Side-chain swaps in a nanobody against a bacterial nucleotidyltransferase domain protein

The target is a bacterial polymerase beta nucleotidyltransferase domain-containing protein: MLKYGLPPDQIEKIQAIFAKYPQVKRVLLYGSRAKGDYRNGSDIDLTLLGESLDLAVQFDLENELDDLLLPYKIDLSIFQHIDNPSLLAHIQRVGLPFFVRSENVVQV

The starting nanobody, numbered sequentially along its chain, is: EVQLVESGGGLVQPGRSLTLSCAASGFTSKIFFVGWYRQAPGKQRELVAAITSGQLGYADSVKGRFTISRDNAKNSIYLQMNSLRPEDTALYYCAAFDTLTTDNYWGQGTQVTVSS

Computed backbone of the complex, before any changes:
Amino acid sequence: MLKYGLPPDQIEKIQAIFAKYPQVKRVLLYGSRAKGDYRNGSDIDLTLLGESLDLAVQFDLENELDDLLLPYKIDLSIFQHIDNPSLLAHIQRVGLPFFVRSENVVQV
Amino acid sequence: EVQLVESGGGLVQPGRSLTLSCAASGFTSKIFFVGWYRQAPGKQRELVAAITSGQLGYADSVKGRFTISRDNAKNSIYLQMNSLRPEDTALYYCAAFDTLTTDNYWGQGTQVTVSS
């Protein structure tokens, strides 16, 4: 069954990349795939939340995501760096969890 | 539970200043967004000022006149509104985005009326 209009194996591949970076605590999905009005070629709009996120981490993530060779553009940003009120309001209204680091459930 | 309570609204003359306050309780320690929205009669609700942990954002219509701030010791968010204009007349809402649940929280709103 598709989630956000995406096959589960593609979602898992994207999430596995985020899991490799401890700086990424959460990723929110927004845009048409979060609203449910996407088209077949719609972008995957993702925003990162966490600690010590910077442009270097973002570039590394973008390169790994590009290497997946998915037939979609993945639009990646750092939520804490957004200063556009229209974008912030949109994310607040439609944002859905795409990735959540499990540190809150495992304490060794 | 998260609760947001606005205060400080009222009737003011054009060109004057007003400070809105938002008392917040029940927040998690990892809130990445707090902001002020407004809704004028017959208009869509709009975000006028916001704090993310690293950035301040303002709508173009209020830039240079409004200042958002947060006092973590008082669990309070403020909107300093200077050089008020009649078009600033609206119901003003405090809002927060819970980064753990992705839920939105809204206050009940405080009315600001700018009129001669």

All structures and outcomes described here are computational predictions, not measurements.

What happens when the binder takes T52N, G57V and N104D together? In CDR2, T52 rests against target F79 and L88 and hydrogen bonds to the Q80 backbone, while G57 grazes target D83 and P85. In CDR3, N104 hydrogen bonds to the side chain and backbone of target Q92.

Predicted binding is reduced, so the starting design stays. N52 bonds to the target backbone at F79 and I82, and V57 meets target D83, P85 and L88, but D104 keeps only the side-chain bond. The binder also shifts, gaining bonds to target R26 while its F33 and Y37 lose interactions with target Q92. A looser hold on Q92 may outweigh the gains, though no single swap can be blamed.

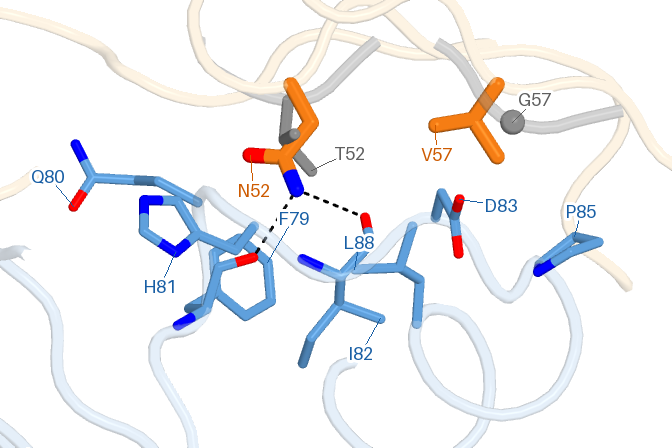
T52N and G57V near target F79, Q80, P85 and L88, with old side chains in gray, new ones in orange and target residues in blue. The close-ups each come from a single predicted structure, whose polar contacts are dashed; the description keeps to bonds found in a majority of the models.

How does CDR1 respond to F32N and F33W? Binder F32 only brushes target R26, L49 and F79, whereas F33 lies against target F79, L88 and Q92.

The pair is predicted to be severely damaging, and the mutant cannot be placed reliably on the target. Tryptophan may be too bulky for position 33, but its effect cannot be separated from that of the asparagine.

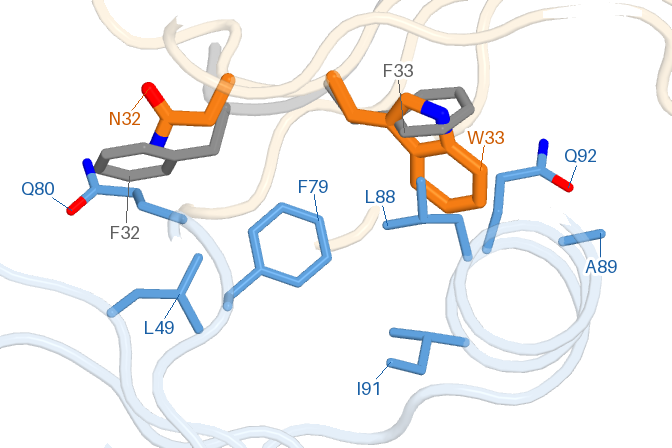
F32N and F33W beside target L49, F79, L88 and Q92.

What about G57M and Y58L in CDR2, with A96Q in CDR3? Binder G57 and Y58 skim target D83 and P85, and A96 just reaches target Q92.

This mutant underperforms badly in silico, leaving no trustworthy contacts to explain why. One possibility is that these lightly engaged positions lack room for long side chains such as methionine or glutamine.

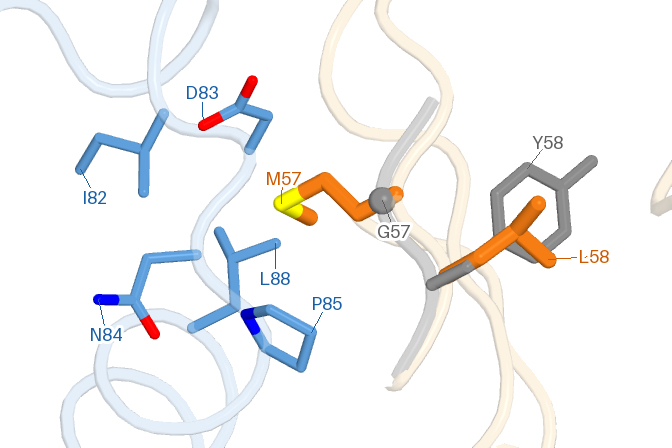
G57M and Y58L, laid onto the earlier design's pose, near target D83, P85 and L88.

What does S53L do alone? The small hydroxyl of binder S53, in CDR2, hydrogen bonds to target Q80.

The swap is predicted to be deleterious, and the binding geometry becomes uncertain. A leucine side chain cannot form hydrogen bonds, so it probably makes a poorer neighbor for the glutamine's polar amide.

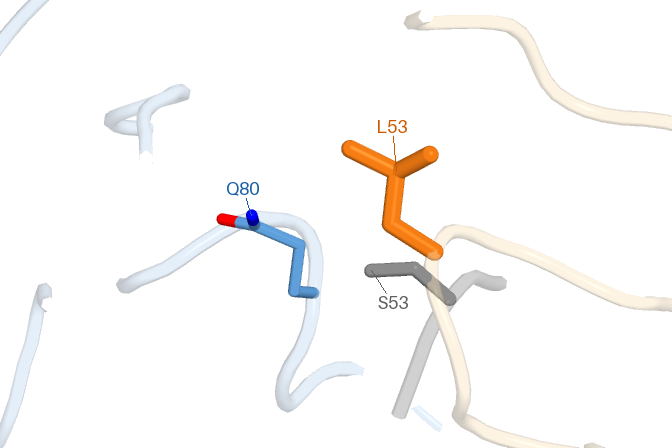
S53L next to target Q80.

How does T99D fare in CDR3? Binder T99 sits against the hydrophobic side chain of target L49.

Predicted binding falls sharply, and no dependable arrangement of the complex emerges. Aspartate lacks threonine's methyl group, and burying its charge against a leucine would likely mean a costly loss of surrounding water.

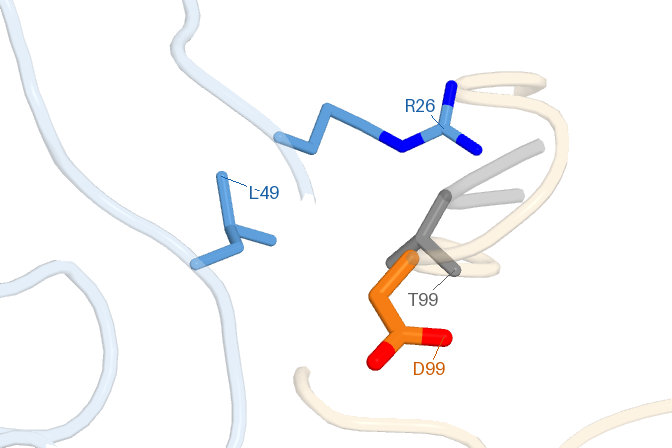
T99D with target R26 and L49.

Further along CDR3, what follows from T102Y? Binder T102 leans on the ring of target P97.

The swap is predicted to destabilize the complex greatly, and the starting sequence remains the best design so far. The mutant's placement is unresolved, but a plausible reading is that a spot suited to compact threonine cannot house a large aromatic ring.

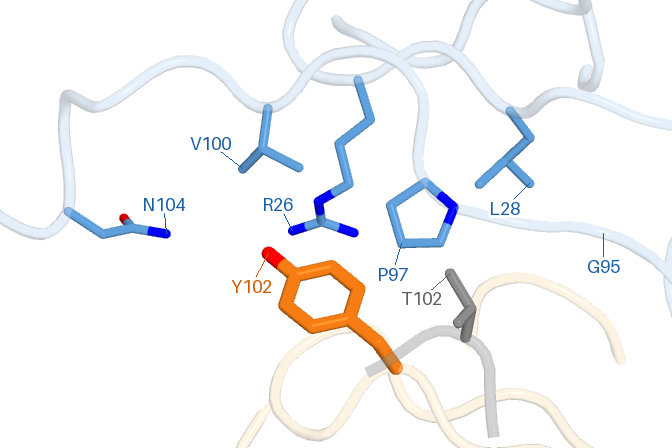
T102Y, superimposed on the earlier design's pose, near target G95, P97 and V100.

What comes of F32Y, which adds one hydroxyl to CDR1? Binder F32 makes only glancing contact with target R26, L49 and F79.

Predicted binding is improved, and F32Y is carried forward. Y32 settles against target L49, F79 and Q80. Its polar tip may let the ring sit more comfortably where hydrophobic and polar surfaces meet.

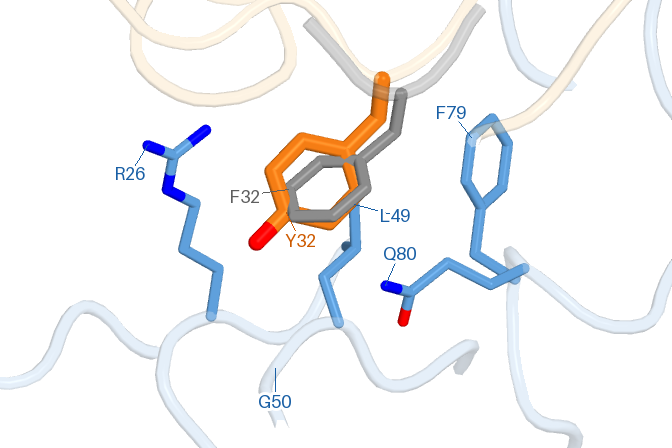
F32Y among target R26, L49, F79 and Q80.

Suppose this design takes Y32A, T101D and N104D: what then? Binder Y32 lies on target L49, F79 and Q80, T101 in CDR3 has no lasting partner, and N104 hydrogen bonds to target Q92.

The combination is predicted to be highly deleterious and is dropped. With no convincing model of the complex, the cause is open: alanine removes the ring's packing surface, and the added negative charges in CDR3 could also contribute.

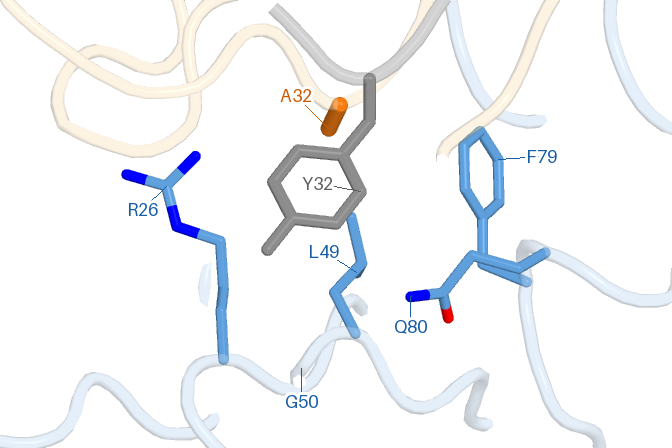
Y32A facing target R26, L49, F79 and Q80.

How does moving a branch point, with L100I, affect things? Binder L100, in CDR3, rests along target R26.

The mutant underperforms the best design so far in silico. I100 still touches target R26, but neighboring binder T99 loses a hydrogen bond that it has by now formed with that arginine. Branching closer to the backbone may nudge the loop out of alignment.

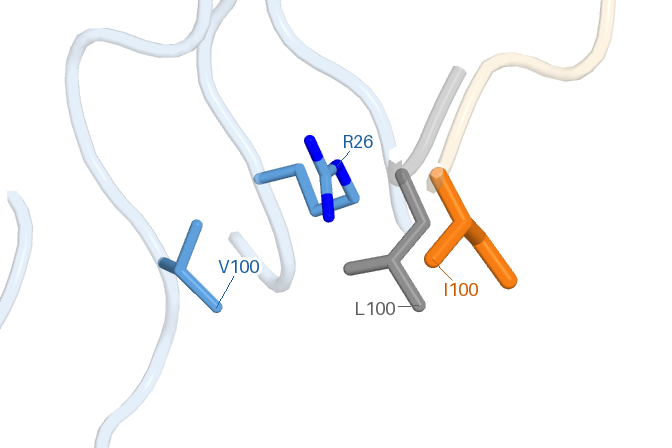
L100I alongside target R26 and V100.

What is the effect of S53D with Q55N in CDR2? Binder S53 hydrogen bonds to target Q80, and Q55 lies against target H81.

The pair is predicted to be advantageous, and both swaps are kept. D53 retains the bond to target Q80 and adds packing there. N55 bonds to the target backbone at H81 and I82, and binder T52 gains a bond to the I82 backbone too. Short polar side chains seem to suit this stretch, although the credit cannot be divided between them.

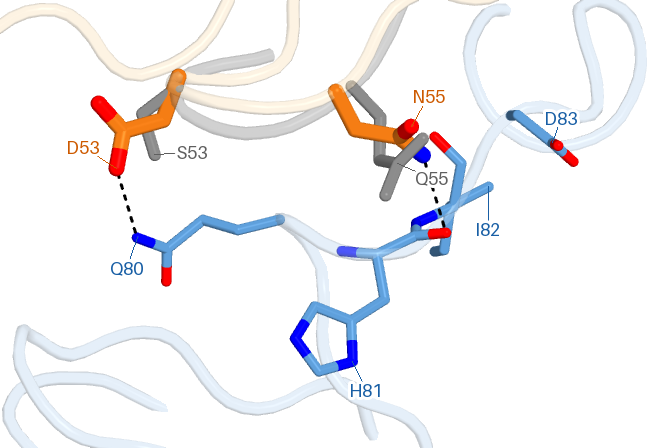
S53D and Q55N by target Q80, H81 and I82.

Where do T52L, A59V and A96V lead? Binder T52 now contacts target F79, Q80 and L88 and bonds to the backbone of Q80 and I82. Binder A59 and A96 lightly touch target P85 and Q92, respectively.

Predicted binding is greatly reduced, and the mutant finds no well-defined position. Leucine removes the hydroxyl at position 52 and all three swaps add bulk, so lost hydrogen bonds and crowding are both candidate causes.

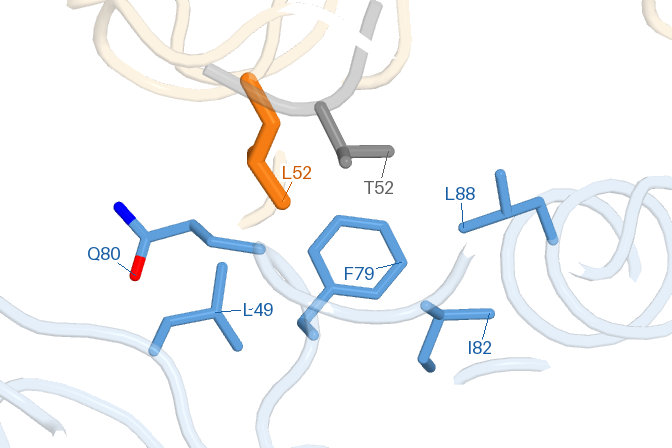
T52L amid target F79, Q80, I82 and L88.

What does N104S change? Binder N104 presses against target Q92, bonding to both its side chain and its backbone.

This swap is predicted to stabilize the complex and joins the best design so far. S104 keeps the packing and the side-chain bond but gives up the backbone bond. The contacts therefore do not explain the gain; perhaps the smaller residue fits with less strain.

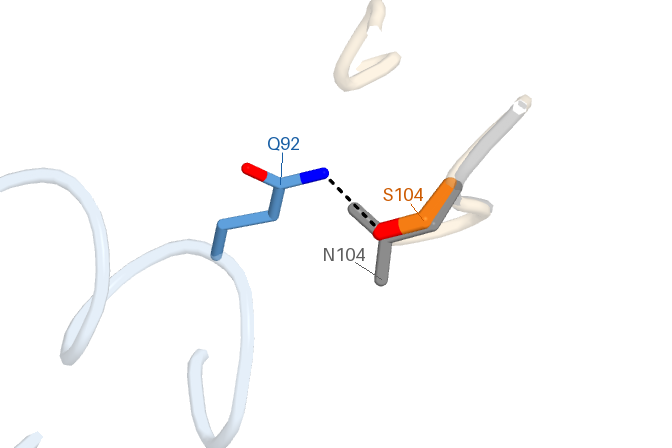
N104S opposite target Q92.

What if L100G removes a CDR3 side chain altogether? Binder L100 at this stage touches target R26 and V100.

The swap is predicted to be damaging, so leucine stays. G100 hardly reaches target R26, and binder T99 again loses its bond to that arginine. Together with the isoleucine mutant, this suggests that leucine's shape helps hold the loop and the arginine in register.

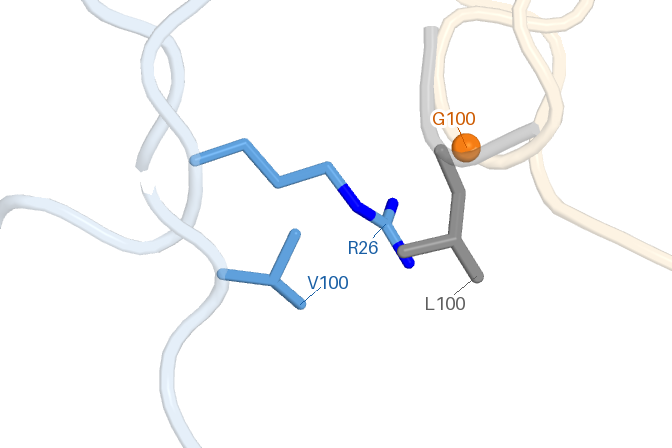
L100G near target R26 and V100.

How do K30S, Y32D and G57V play out together? In CDR1, K30 forms a salt bridge with target E51, while Y32 hydrogen bonds to that glutamate and contacts target R26, L49, F79 and Q80. Binder G57 sits at the fringe of target D83 and P85.

The mutant outperforms the best design so far in silico, and all three swaps carry forward. The links to target E51 disappear, but D32 forms a salt bridge with target R26, V57 covers target D83, P85 and L88, and S104 gains a bond to the target's Q92 backbone. These gains apparently also outweigh losses elsewhere: binder T52 and N55 each give up a bond to the target backbone, and binder L47 leaves target A89. G57V appeared earlier in a mutant that underperformed, a reminder that a group's outcome is no verdict on each member.

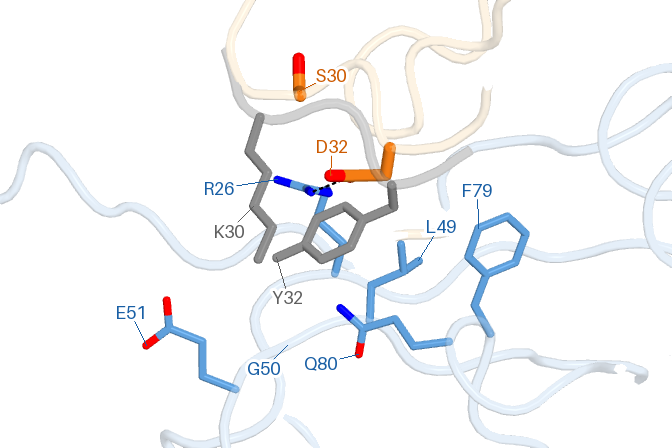
K30S and Y32D with target R26, L49, E51 and F79.

What results from T99L? Binder T99 now hydrogen bonds to target R26 while nestling against target L28, L49 and F79.

The swap is predicted to be strongly deleterious. L99 still meets target L49 and F79 but loses L28 and the bond to R26. Binder Y37, L47 and F97 also lose packing against target Q92, L88 and L28, respectively. Since aspartate fares poorly here too, the site seems to need threonine's mix of small size, a hydroxyl and a nonpolar face.

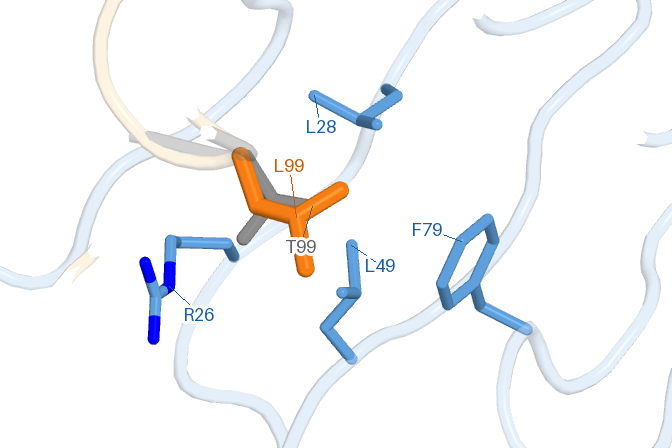
T99L among target R26, L28, L49 and F79.

How does the binder respond to F33L? The ring of F33, in CDR1, contacts target F79, L88 and Q92.

The swap is predicted to be beneficial and is kept. L33 holds on to target F79 and L88 but no longer reaches Q92, and binder S104 loses its bond to that glutamine's backbone. These losses do not account for the improvement. A smaller hydrophobic residue may simply fit better, which would agree with the poor showing of the mutant containing F33W.

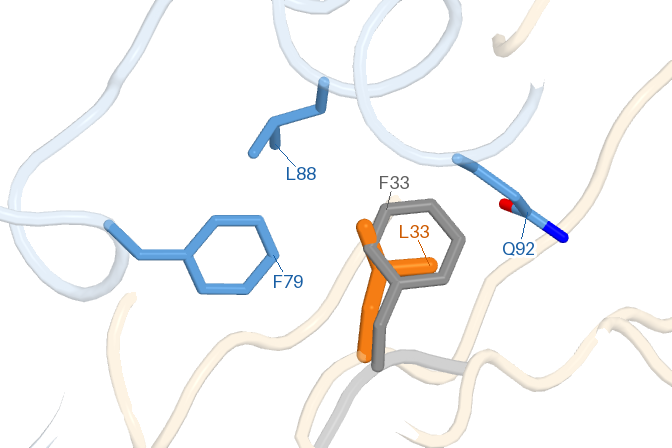
F33L against target F79, L88 and Q92.

The best design overall carries K30S, F32D, F33L, S53D, Q55N, G57V and N104S. It far outperforms the start in silico, and its interface is predicted with confidence.

Its sequence is: EVQLVESGGGLVQPGRSLTLSCAASGFTSSIDLVGWYRQAPGKQRELVAAITDGNLVYADSVKGRFTISRDNAKNSIYLQMNSLRPEDTALYYCAAFDTLTTDSYWGQGTQVTVSS

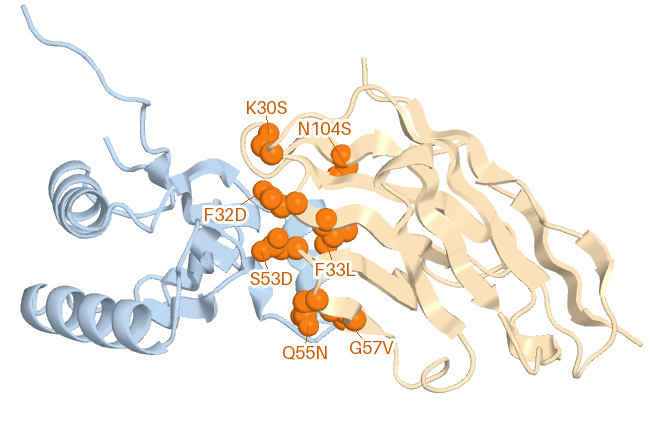
The whole final complex, with the target in pale blue, the binder in pale orange and the side chains that differ from the start as orange spheres.

What, then, does this target want from a binder? The predictions favor moderately sized side chains with nonpolar surface over target F79, P85 and L88, supplied by binder L33, T52, V57 and framework L47. Around target Q92, they favor packing from binder F97 and hydrogen-bonding hydroxyls from S104 and framework Y37. Near target Q80, short polar residues at binder positions 53 and 55 do well as a pair, although their hydrogen bonds do not persist in the final model.

At target R26, the favored arrangement combines a salt bridge from binder D32, a hydrogen bond from T99 and packing from L100. Binder T99 also fits against target L28, L49 and F79, while compact T102 lies along target G95 to P97. Support for D32 and V57 comes only from a group of swaps, whereas single swaps support L33, T99, L100, T102 and S104.

The predictions argue against aspartate or leucine at binder position 99, isoleucine or glycine at 100, a large ring at 102 and hydrophobic leucine at 53. Across this site, they tend to reward a close match of size and polarity over added bulk.